Scientist: The target is a surface layer protein A domain-containing protein from Lactobacillaceae.

Target sequence: MLKNDFGKLPNGSWVYLNNNGDAVTGEQTIRGKKMCFMSDGIQVKGKSALGNDGKYHYYDANSGIRLS

Starting nanobody sequence: EVQLLESGGGEVQPGGSLRLSCAASGFTFSDYIMSWYRQAPGKQREWVSTIFRAGTTYYAESVKGRFTISRDNAKNTLYLQMSSLRAEDTAVYYCAKVVRFATPGSSDGEMDVYWGQGTLVTVKP

Predicted structure:
């Protein structure tokens, strides 16, 4: 079963599954990179979102990695 | 052997409701993400909804607010509660076990699933 990895929903949205197989939310550090997931677990890509530091950061349109 | 047996389909009036069930066997049901798909006559198969192991749910825009996916892990059963049914909901509905998702580097972009046999839902005029 998928865990500790990304999943792509048929609508094209991405999620990340933790070690329990649950979709993560908020800003996460995954494989050394900061990425952000909305409250429903959908990854933020190509736009800004609130990071764990309380500031907005841009997340890359392709990778979803925080650029700033 | 993995088996997925859908039931609960039938004819219904517009605005009506149906509850579909999918009995699962041959795998540890609680370990897997499960989905519903549907295929209308002459159309490609279409994703409807997905439910994760812990109960997080996702819906296609066309059914959001009208359909509810649920699971009973103790009974190895997946459900789809359909309400406010419309003519465009007429289709064969398939239960699906999610085997793998596409990864970030994958060009195919499609989930790999194991299909059930399907149950027909007909919404009458």
């Amino acid at each position: 079963m998928l865990k500790n990895d990304f999943g792509k929903l048929p609508n094209g949205s991405w999620v990340y599954l933790n070690n329990n197989g649950d979709a993560v939310t908020g800003e996460q550090t995954i494989r050394g990179k900061k990425m952000c997931f909305m409250s429903d677990g959908i990854q933020v890509k190509g736009k800004s979102a609130l990071g764990n530091d309380g500031k907005y950061h841009y997340y890359d349109a392709n990778s979803g990695i925080r650029l700033s | 052997e993995v088996q997925l047996l859908e039931s609960g389909g039938g004819e219904v009036q517009p605005g009506g409701s149906l509850r579909l069930s999918c009995a699962a066997s041959g795998f540890t049901f609680s370990d897997y993400i499960m989905s519903w798909y549907r295929q209308a006559p002459g159309k490609q198969r279409e994703w409807v909804s997905t439910i994760f192991r812990a109960g997080t749910t996702y819906y296609a825009e066309s059914v959001k607010g009208r359909f509810t996916i649920s699971r009973d892990n103790a009974k190895n059963t997946l459900y789809l509660q359909m309400s406010s049914l419309r003519a465009e909901d007429t289709a064969v509905y398939y239960c699906a076990k999610v085997v793998r998702f596409a990864t970030p580097g994958s060009s195919d972009g499609e989930m790999d699933v194991y299909w059930g046999q399907g149950t027909l839902v007909t919404v009458k005029p």

All structures and changes in binding here are computed predictions, with no measurement to confirm them.

Numbering sequentially along each chain, the first candidate is A54D/V98L/F101V. Binder A54 grazes target D22, V98 has no stable contact, and F101 in CDR3 rests against target L2 and G7. How does it fare?

Colleague: It scores far below the starting design, which remains the reference. No reliable pose emerges. An aspartate near target D22 may be repelled, and valine may be too short at 101, but the effects cannot be separated.

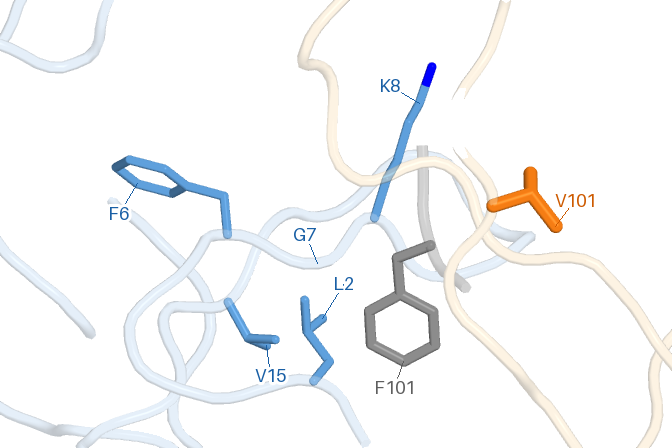
F101V overlaid on the starting pose, with the old side chain gray, the new one orange, and target L2, G7 and K8 blue. Each close-up shows one of several predicted models, with close polar atoms joined by dashes; only those that persist from model to model count as bonds in the text.

Scientist: What about Y58H/F101D? Besides changing 101, it replaces a CDR2 tyrosine that lies against target L9 and I42 and hydrogen-bonds to the D40 backbone.

Colleague: Predicted binding is greatly reduced, and the binder cannot be placed with confidence. Both replacements are more polar, which probably suits these hydrophobic patches poorly.

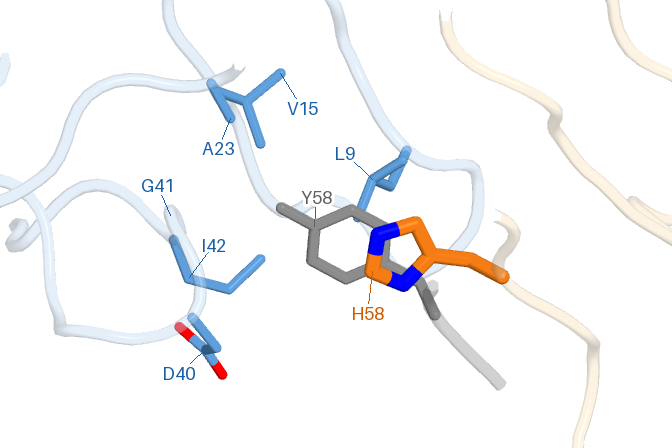
Y58H beside target L9, D40 and I42.

Scientist: And F101I alone, replacing the ring on target L2 and G7?

Colleague: It ranks lower, with an uncertain pose. Hydrophobicity alone seems insufficient here, and isoleucine's branch next to the backbone may fit awkwardly.

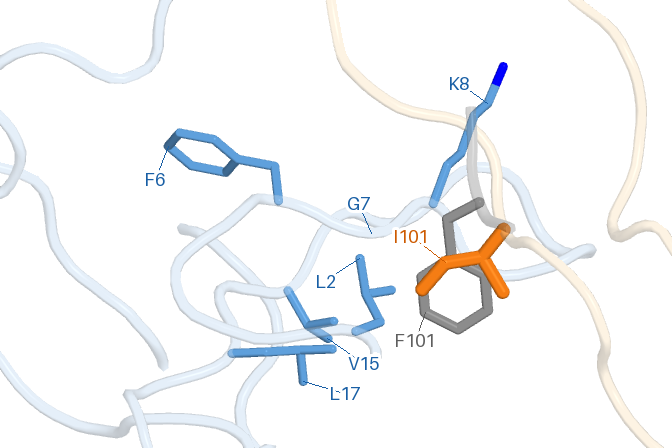
F101I near target L2, G7 and L17.

Scientist: In CDR2, F52 contacts target L9, V15, L17 and A23. What does F52L do?

Colleague: It outperforms the reference in silico and takes its place. Leucine keeps only the contact with target A23, so the contacts do not explain the gain. Perhaps a smaller side chain lets its neighbours settle more comfortably.

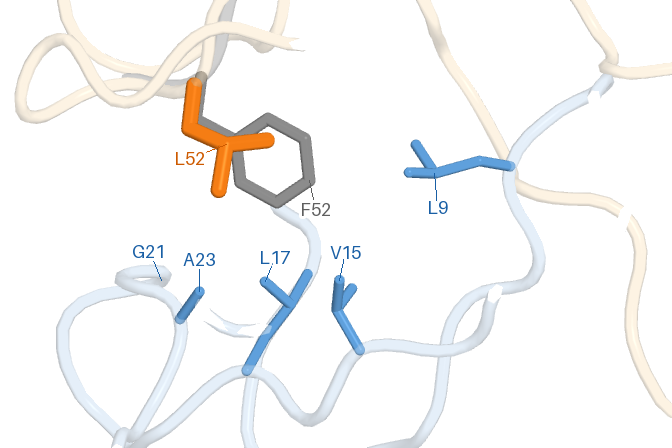
F52L among target L9, V15, L17 and A23.

Scientist: Binder L52 now touches target A23, while F101 meets target L2, G7 and L17. How does L52Y/F101Y compare?

Colleague: It ranks far lower and has no dependable pose. Each tyrosine brings a hydroxyl toward a mostly nonpolar surface, which could be costly at either site.

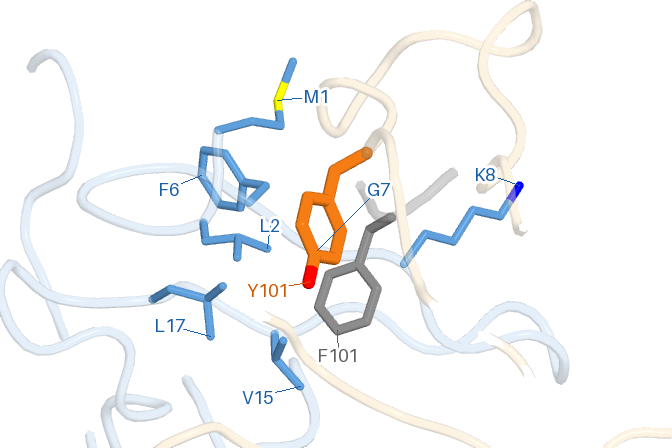
F101Y with target L2, G7 and L17.

Scientist: P104 in CDR3 leans on target W14. What happens with P104E?

Colleague: Predicted binding is essentially unchanged, and the reference keeps proline. Glutamate also lies against target W14, presumably through its methylene groups.

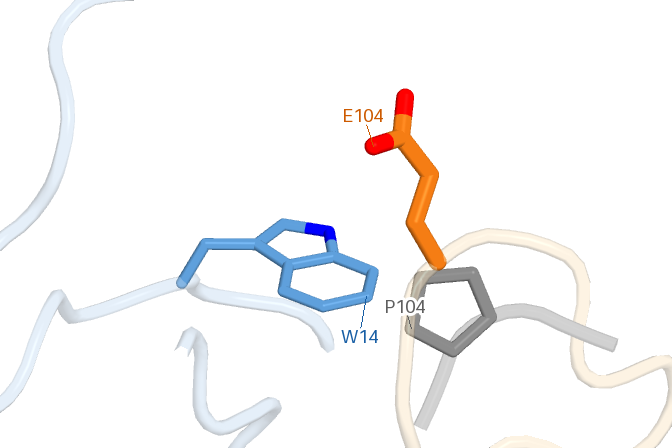
P104E next to target W14.

Scientist: What about L52Y by itself, at the contact with target A23?

Colleague: It scores far below the reference, with no trustworthy pose, so this edit is damaging even without F101Y. Leucine ranks above both aromatic residues, suggesting limited room, and tyrosine's hydroxyl may add a burial penalty.

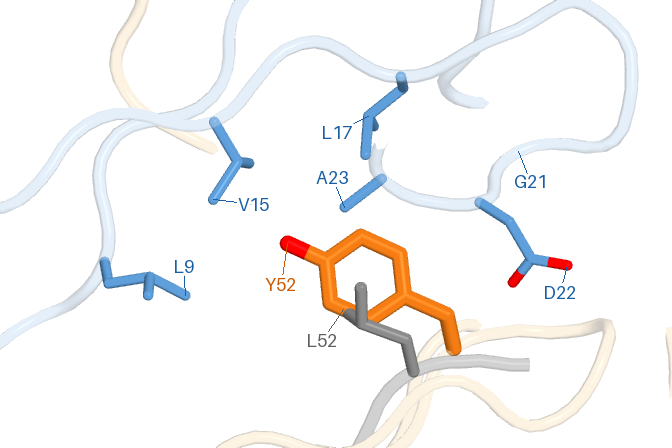
L52Y among target L9, V15, L17 and A23.

Scientist: Y58T/T103S changes the tyrosine on target L9, I42 and D40, and a CDR3 threonine that brushes target W14. Where does it rank?

Colleague: Lower than the reference, and its placement is uncertain. Threonine at 58 probably cannot span the hydrophobic patch and reach the target backbone, though T103S may contribute too.

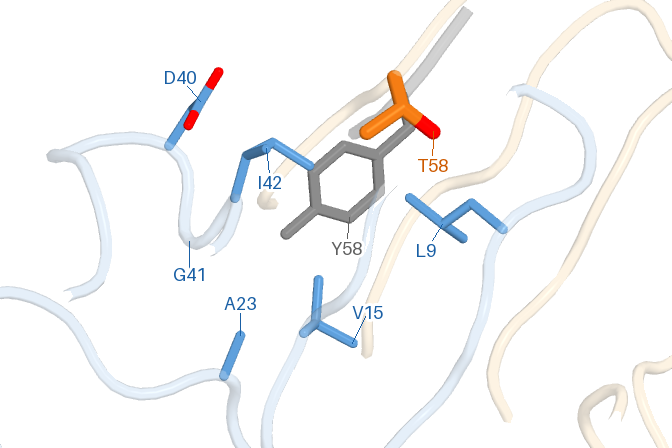
Y58T beside target L9, D40 and I42.

Scientist: I33 in CDR1 only skims target L2 and L17. How does I33L do?

Colleague: It scores about level and is not kept. Leucine settles against target L2, and binder F101 gains contact with target K8, but these additions apparently count for little.

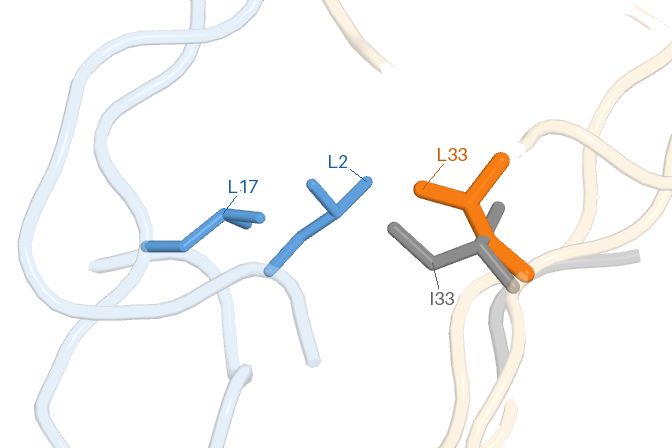
I33L near target L2 and L17.

Scientist: T56 in CDR2 lightly touches target D40. What comes of T56N?

Colleague: Predicted binding is improved, making this the reference. Asparagine hydrogen-bonds to the target D40 backbone. Elsewhere, binder R53 gains a salt bridge with target D22, and binder T50 and F101 meet target L9 and K8, respectively, while binder L52 leaves target A23. The longer amide side chain may anchor CDR2 in a more favorable position.

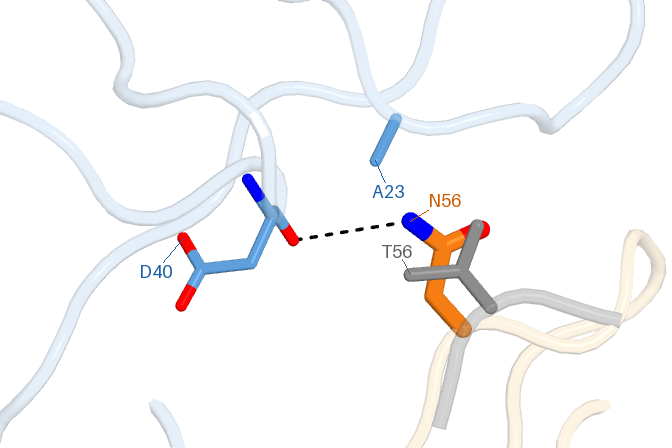
T56N with target A23 and D40.

Scientist: Next is Y58L/F101T/M111Q. Binder Y58 holds target L9, I42 and D40, F101 covers target L2, G7 and K8, and M111 in CDR3 rests on target P10. What is the prediction?

Colleague: It underperforms badly in silico, and no clear pose emerges. Leucine cannot make tyrosine's hydrogen bond, and the other edits swap hydrophobic side chains for polar ones. Any of these could contribute.

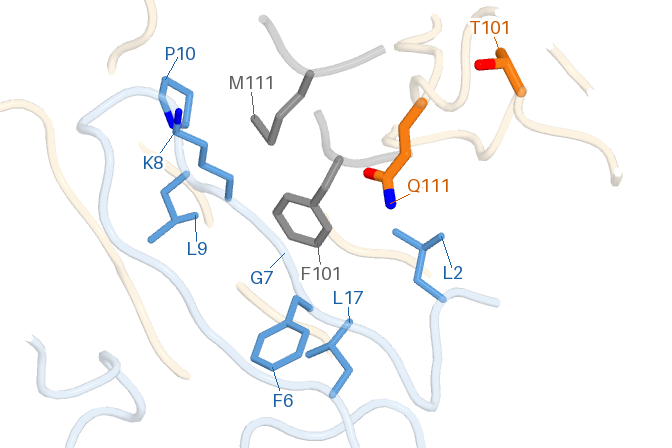
F101T/M111Q overlaid on the earlier reference's pose, with target L2, G7, K8 and P10.

Scientist: V99E/F101L/A102P lies entirely within CDR3. Binder V99 grazes target L2, F101 covers target L2, G7 and K8, and A102 just reaches target K8. How does it compare?

Colleague: It ranks higher, and all three edits enter the reference. E99 still only grazes target L2, and L101 keeps target L2 and G7. P102 now presses against target K8, with a hydrogen bond between their backbones. Binder P104 gains target F6, while binder T50 loses target L9. Proline may hold the loop in a shape suited to backbone pairing, but no single edit can take the credit.

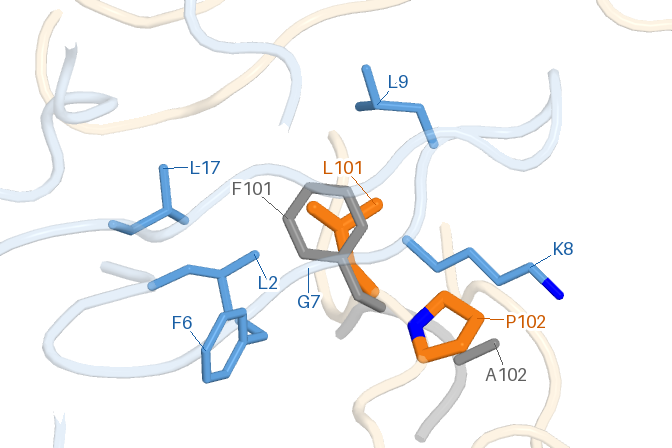
F101L/A102P alongside target L2, F6, G7 and K8.

Scientist: What does Y58G do, at the tyrosine that contacts target L9, I42 and the D40 backbone?

Colleague: Predicted binding is sharply reduced. Glycine makes no lasting contact, and new packing of binder N56 against target D40 does not compensate. This isolated edit suggests that tyrosine's combination of a broad ring and a hydrogen bond matters greatly, though glycine may also loosen the backbone.

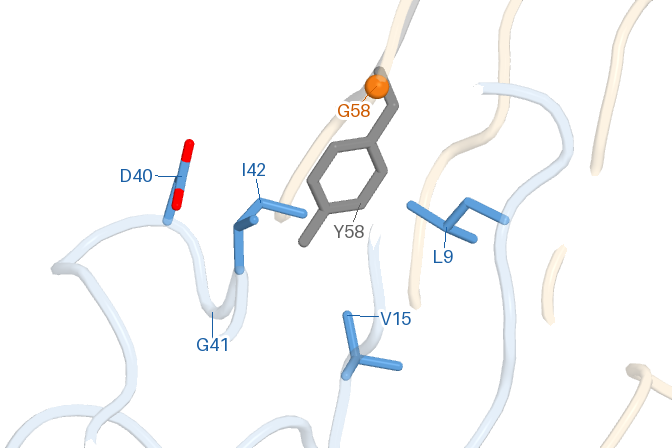
Y58G beside target L9, D40 and I42.

Scientist: Binder A54 brushes target D22, and L101 sits on target L2 and G7. What about A54G/L101F?

Colleague: It ranks far below the reference. The G54 backbone hydrogen-bonds to target D22, and F101 meets target G7 and L17 but not L2. Binder R53 loses its packing against target M1 and G21 and its salt bridge with D22. That disruption is a plausible cause, although either edit could be behind it.

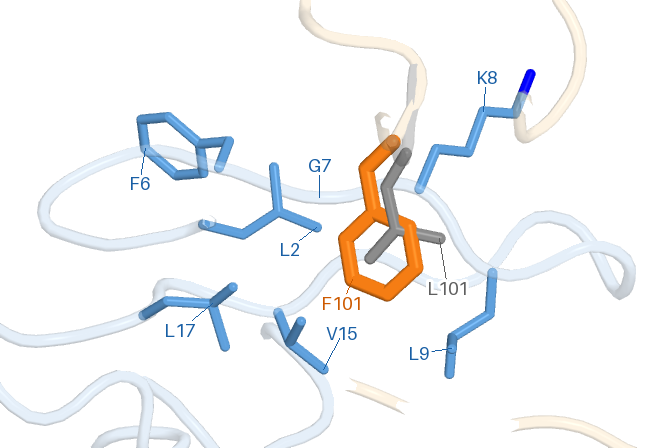
L101F near target L2, G7 and L17.

Scientist: And A54S/E99D, where the old residues make only glancing contact with target D22 and L2, respectively?

Colleague: It ranks about the same, so neither edit is kept. S54 sits closer against target D22, D99 stays marginal, and binder T103 picks up target D5. These conservative changes seem tolerated at the interface's edge.

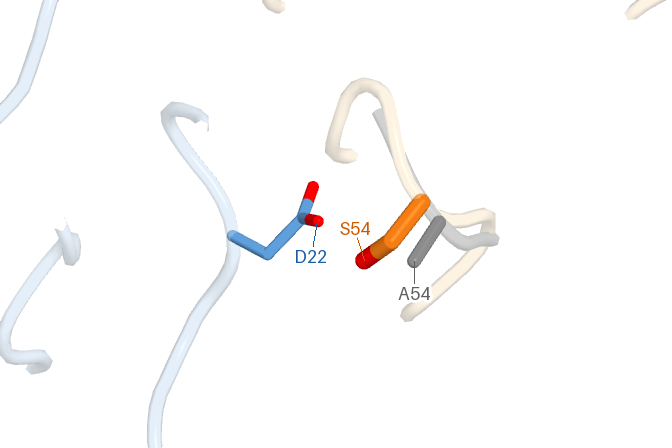
A54S next to target D22.

Scientist: Consider R53H/P102N/T103I. Binder R53 touches target M1 and G21, hydrogen-bonds to the N20 backbone and pairs with D22. Binder P102 engages target K8, and T103 skims target D5, F6 and W14. How does it fare?

Colleague: It scores far below the reference and cannot be placed reliably. Histidine lacks arginine's reach and is mostly uncharged, while losing proline may relax CDR3. The blame cannot be divided among the three edits.

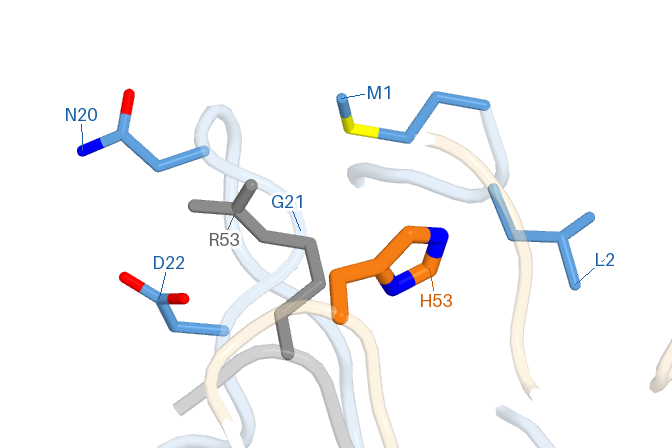
R53H with target M1, N20, G21 and D22.

Scientist: In CDR3, G109 has no persistent contact, and M111 lies on target P10. What happens with G109D/M111P?

Colleague: It scores above the reference and replaces it. D109 forms a salt bridge with target K8, while P111 retains the contact with target P10. The charge pair, a stiffer loop, or both could account for the gain.

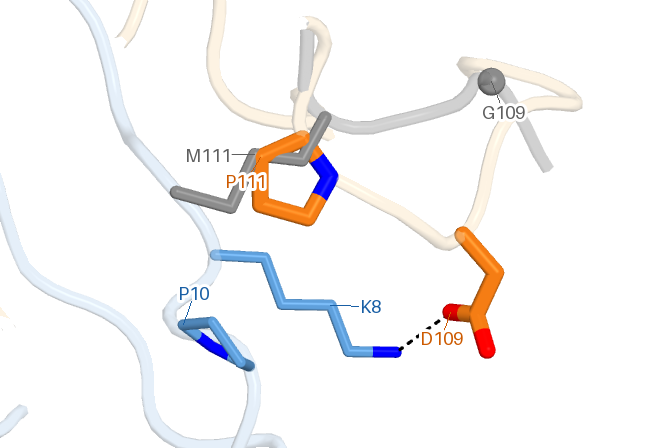
G109D/M111P beside target K8 and P10.

Scientist: What about T103V, where threonine lightly touches target D5, F6 and W14?

Colleague: Predicted binding is about unchanged, and threonine stays. The similarly shaped valine makes the same faint contacts, suggesting that the hydroxyl contributes little.

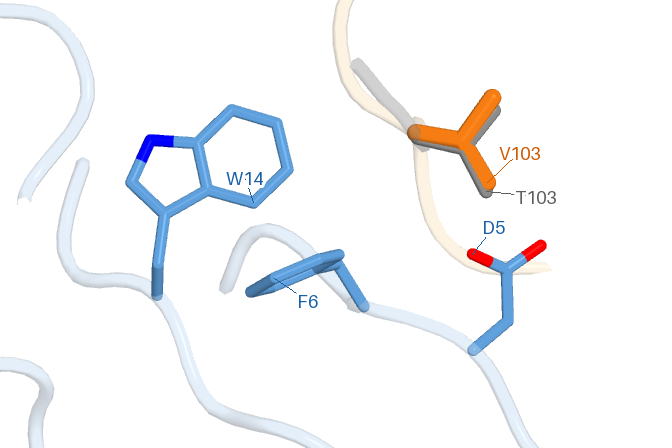
T103V near target D5, F6 and W14.

Scientist: R53S/P104N changes the arginine on target M1, N20 and D22, and the proline on target F6 and W14. How does it compare?

Colleague: It underperforms the reference by a wide margin in silico. S53 merely brushes target G21, and N104 keeps target F6 but loses W14. Binder A54 and T103 gain contact with target D22 and D5, respectively, without making up the difference. Since 104 tolerates glutamate in an earlier candidate, losing arginine is the likelier cause, though it is not isolated.

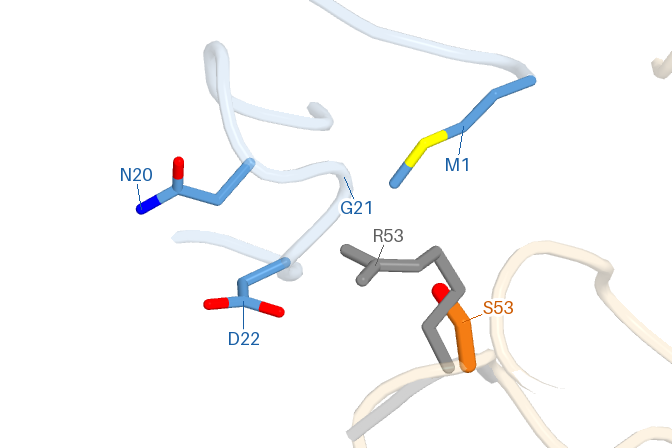
R53S with target M1, N20, G21 and D22.

Scientist: Which design is best overall?

Colleague: The one carrying F52L/T56N/V99E/F101L/A102P/G109D/M111P. It ranks far higher than the start, and its interface is predicted with confidence.

Final sequence: EVQLLESGGGEVQPGGSLRLSCAASGFTFSDYIMSWYRQAPGKQREWVSTILRAGNTYYAESVKGRFTISRDNAKNTLYLQMSSLRAEDTAVYYCAKVERLPTPGSSDDEPDVYWGQGTLVTVKP

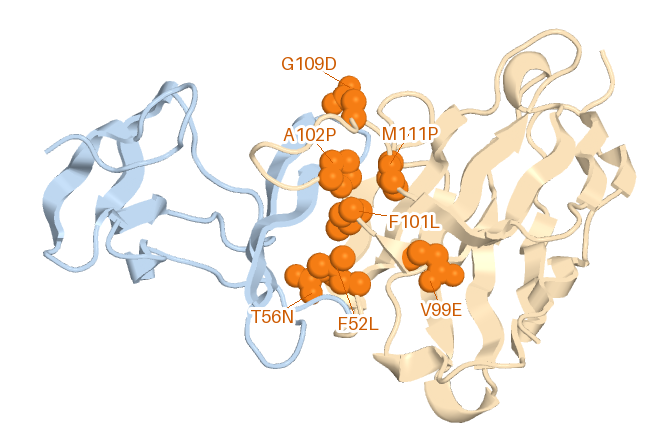
The final complex, with the target pale blue, the binder pale orange, and side chains that differ from the start as orange spheres.

Scientist: What does this target want from a binder?

Colleague: The predictions favor well-fitted hydrophobic contacts, supported by hydrogen bonds to the target backbone and by charge pairs. In CDR2, that means tyrosine at 58 for target L9, I42 and D40, and a long, positive arginine at 53 for target M1, N20 and D22. Leucine at 52 and asparagine at 56 each improve predicted binding as single edits.

In CDR3, they favor leucine at 101 against target L2 and G7, proline at 102 and aspartate at 109 for target K8, and proline at 111 on target P10, although these gains come only in combinations. Binder P104 covers target F6 and W14. Binder D31 on target M1 and framework W47 on target P10 and N11 complete the interface, but neither is varied.

The predictions argue against tyrosine at 52, isoleucine at 101 and stripping the ring from 58. With less certainty, because other edits accompany them, they also disfavor shorter residues at 53 and small or polar ones at 101.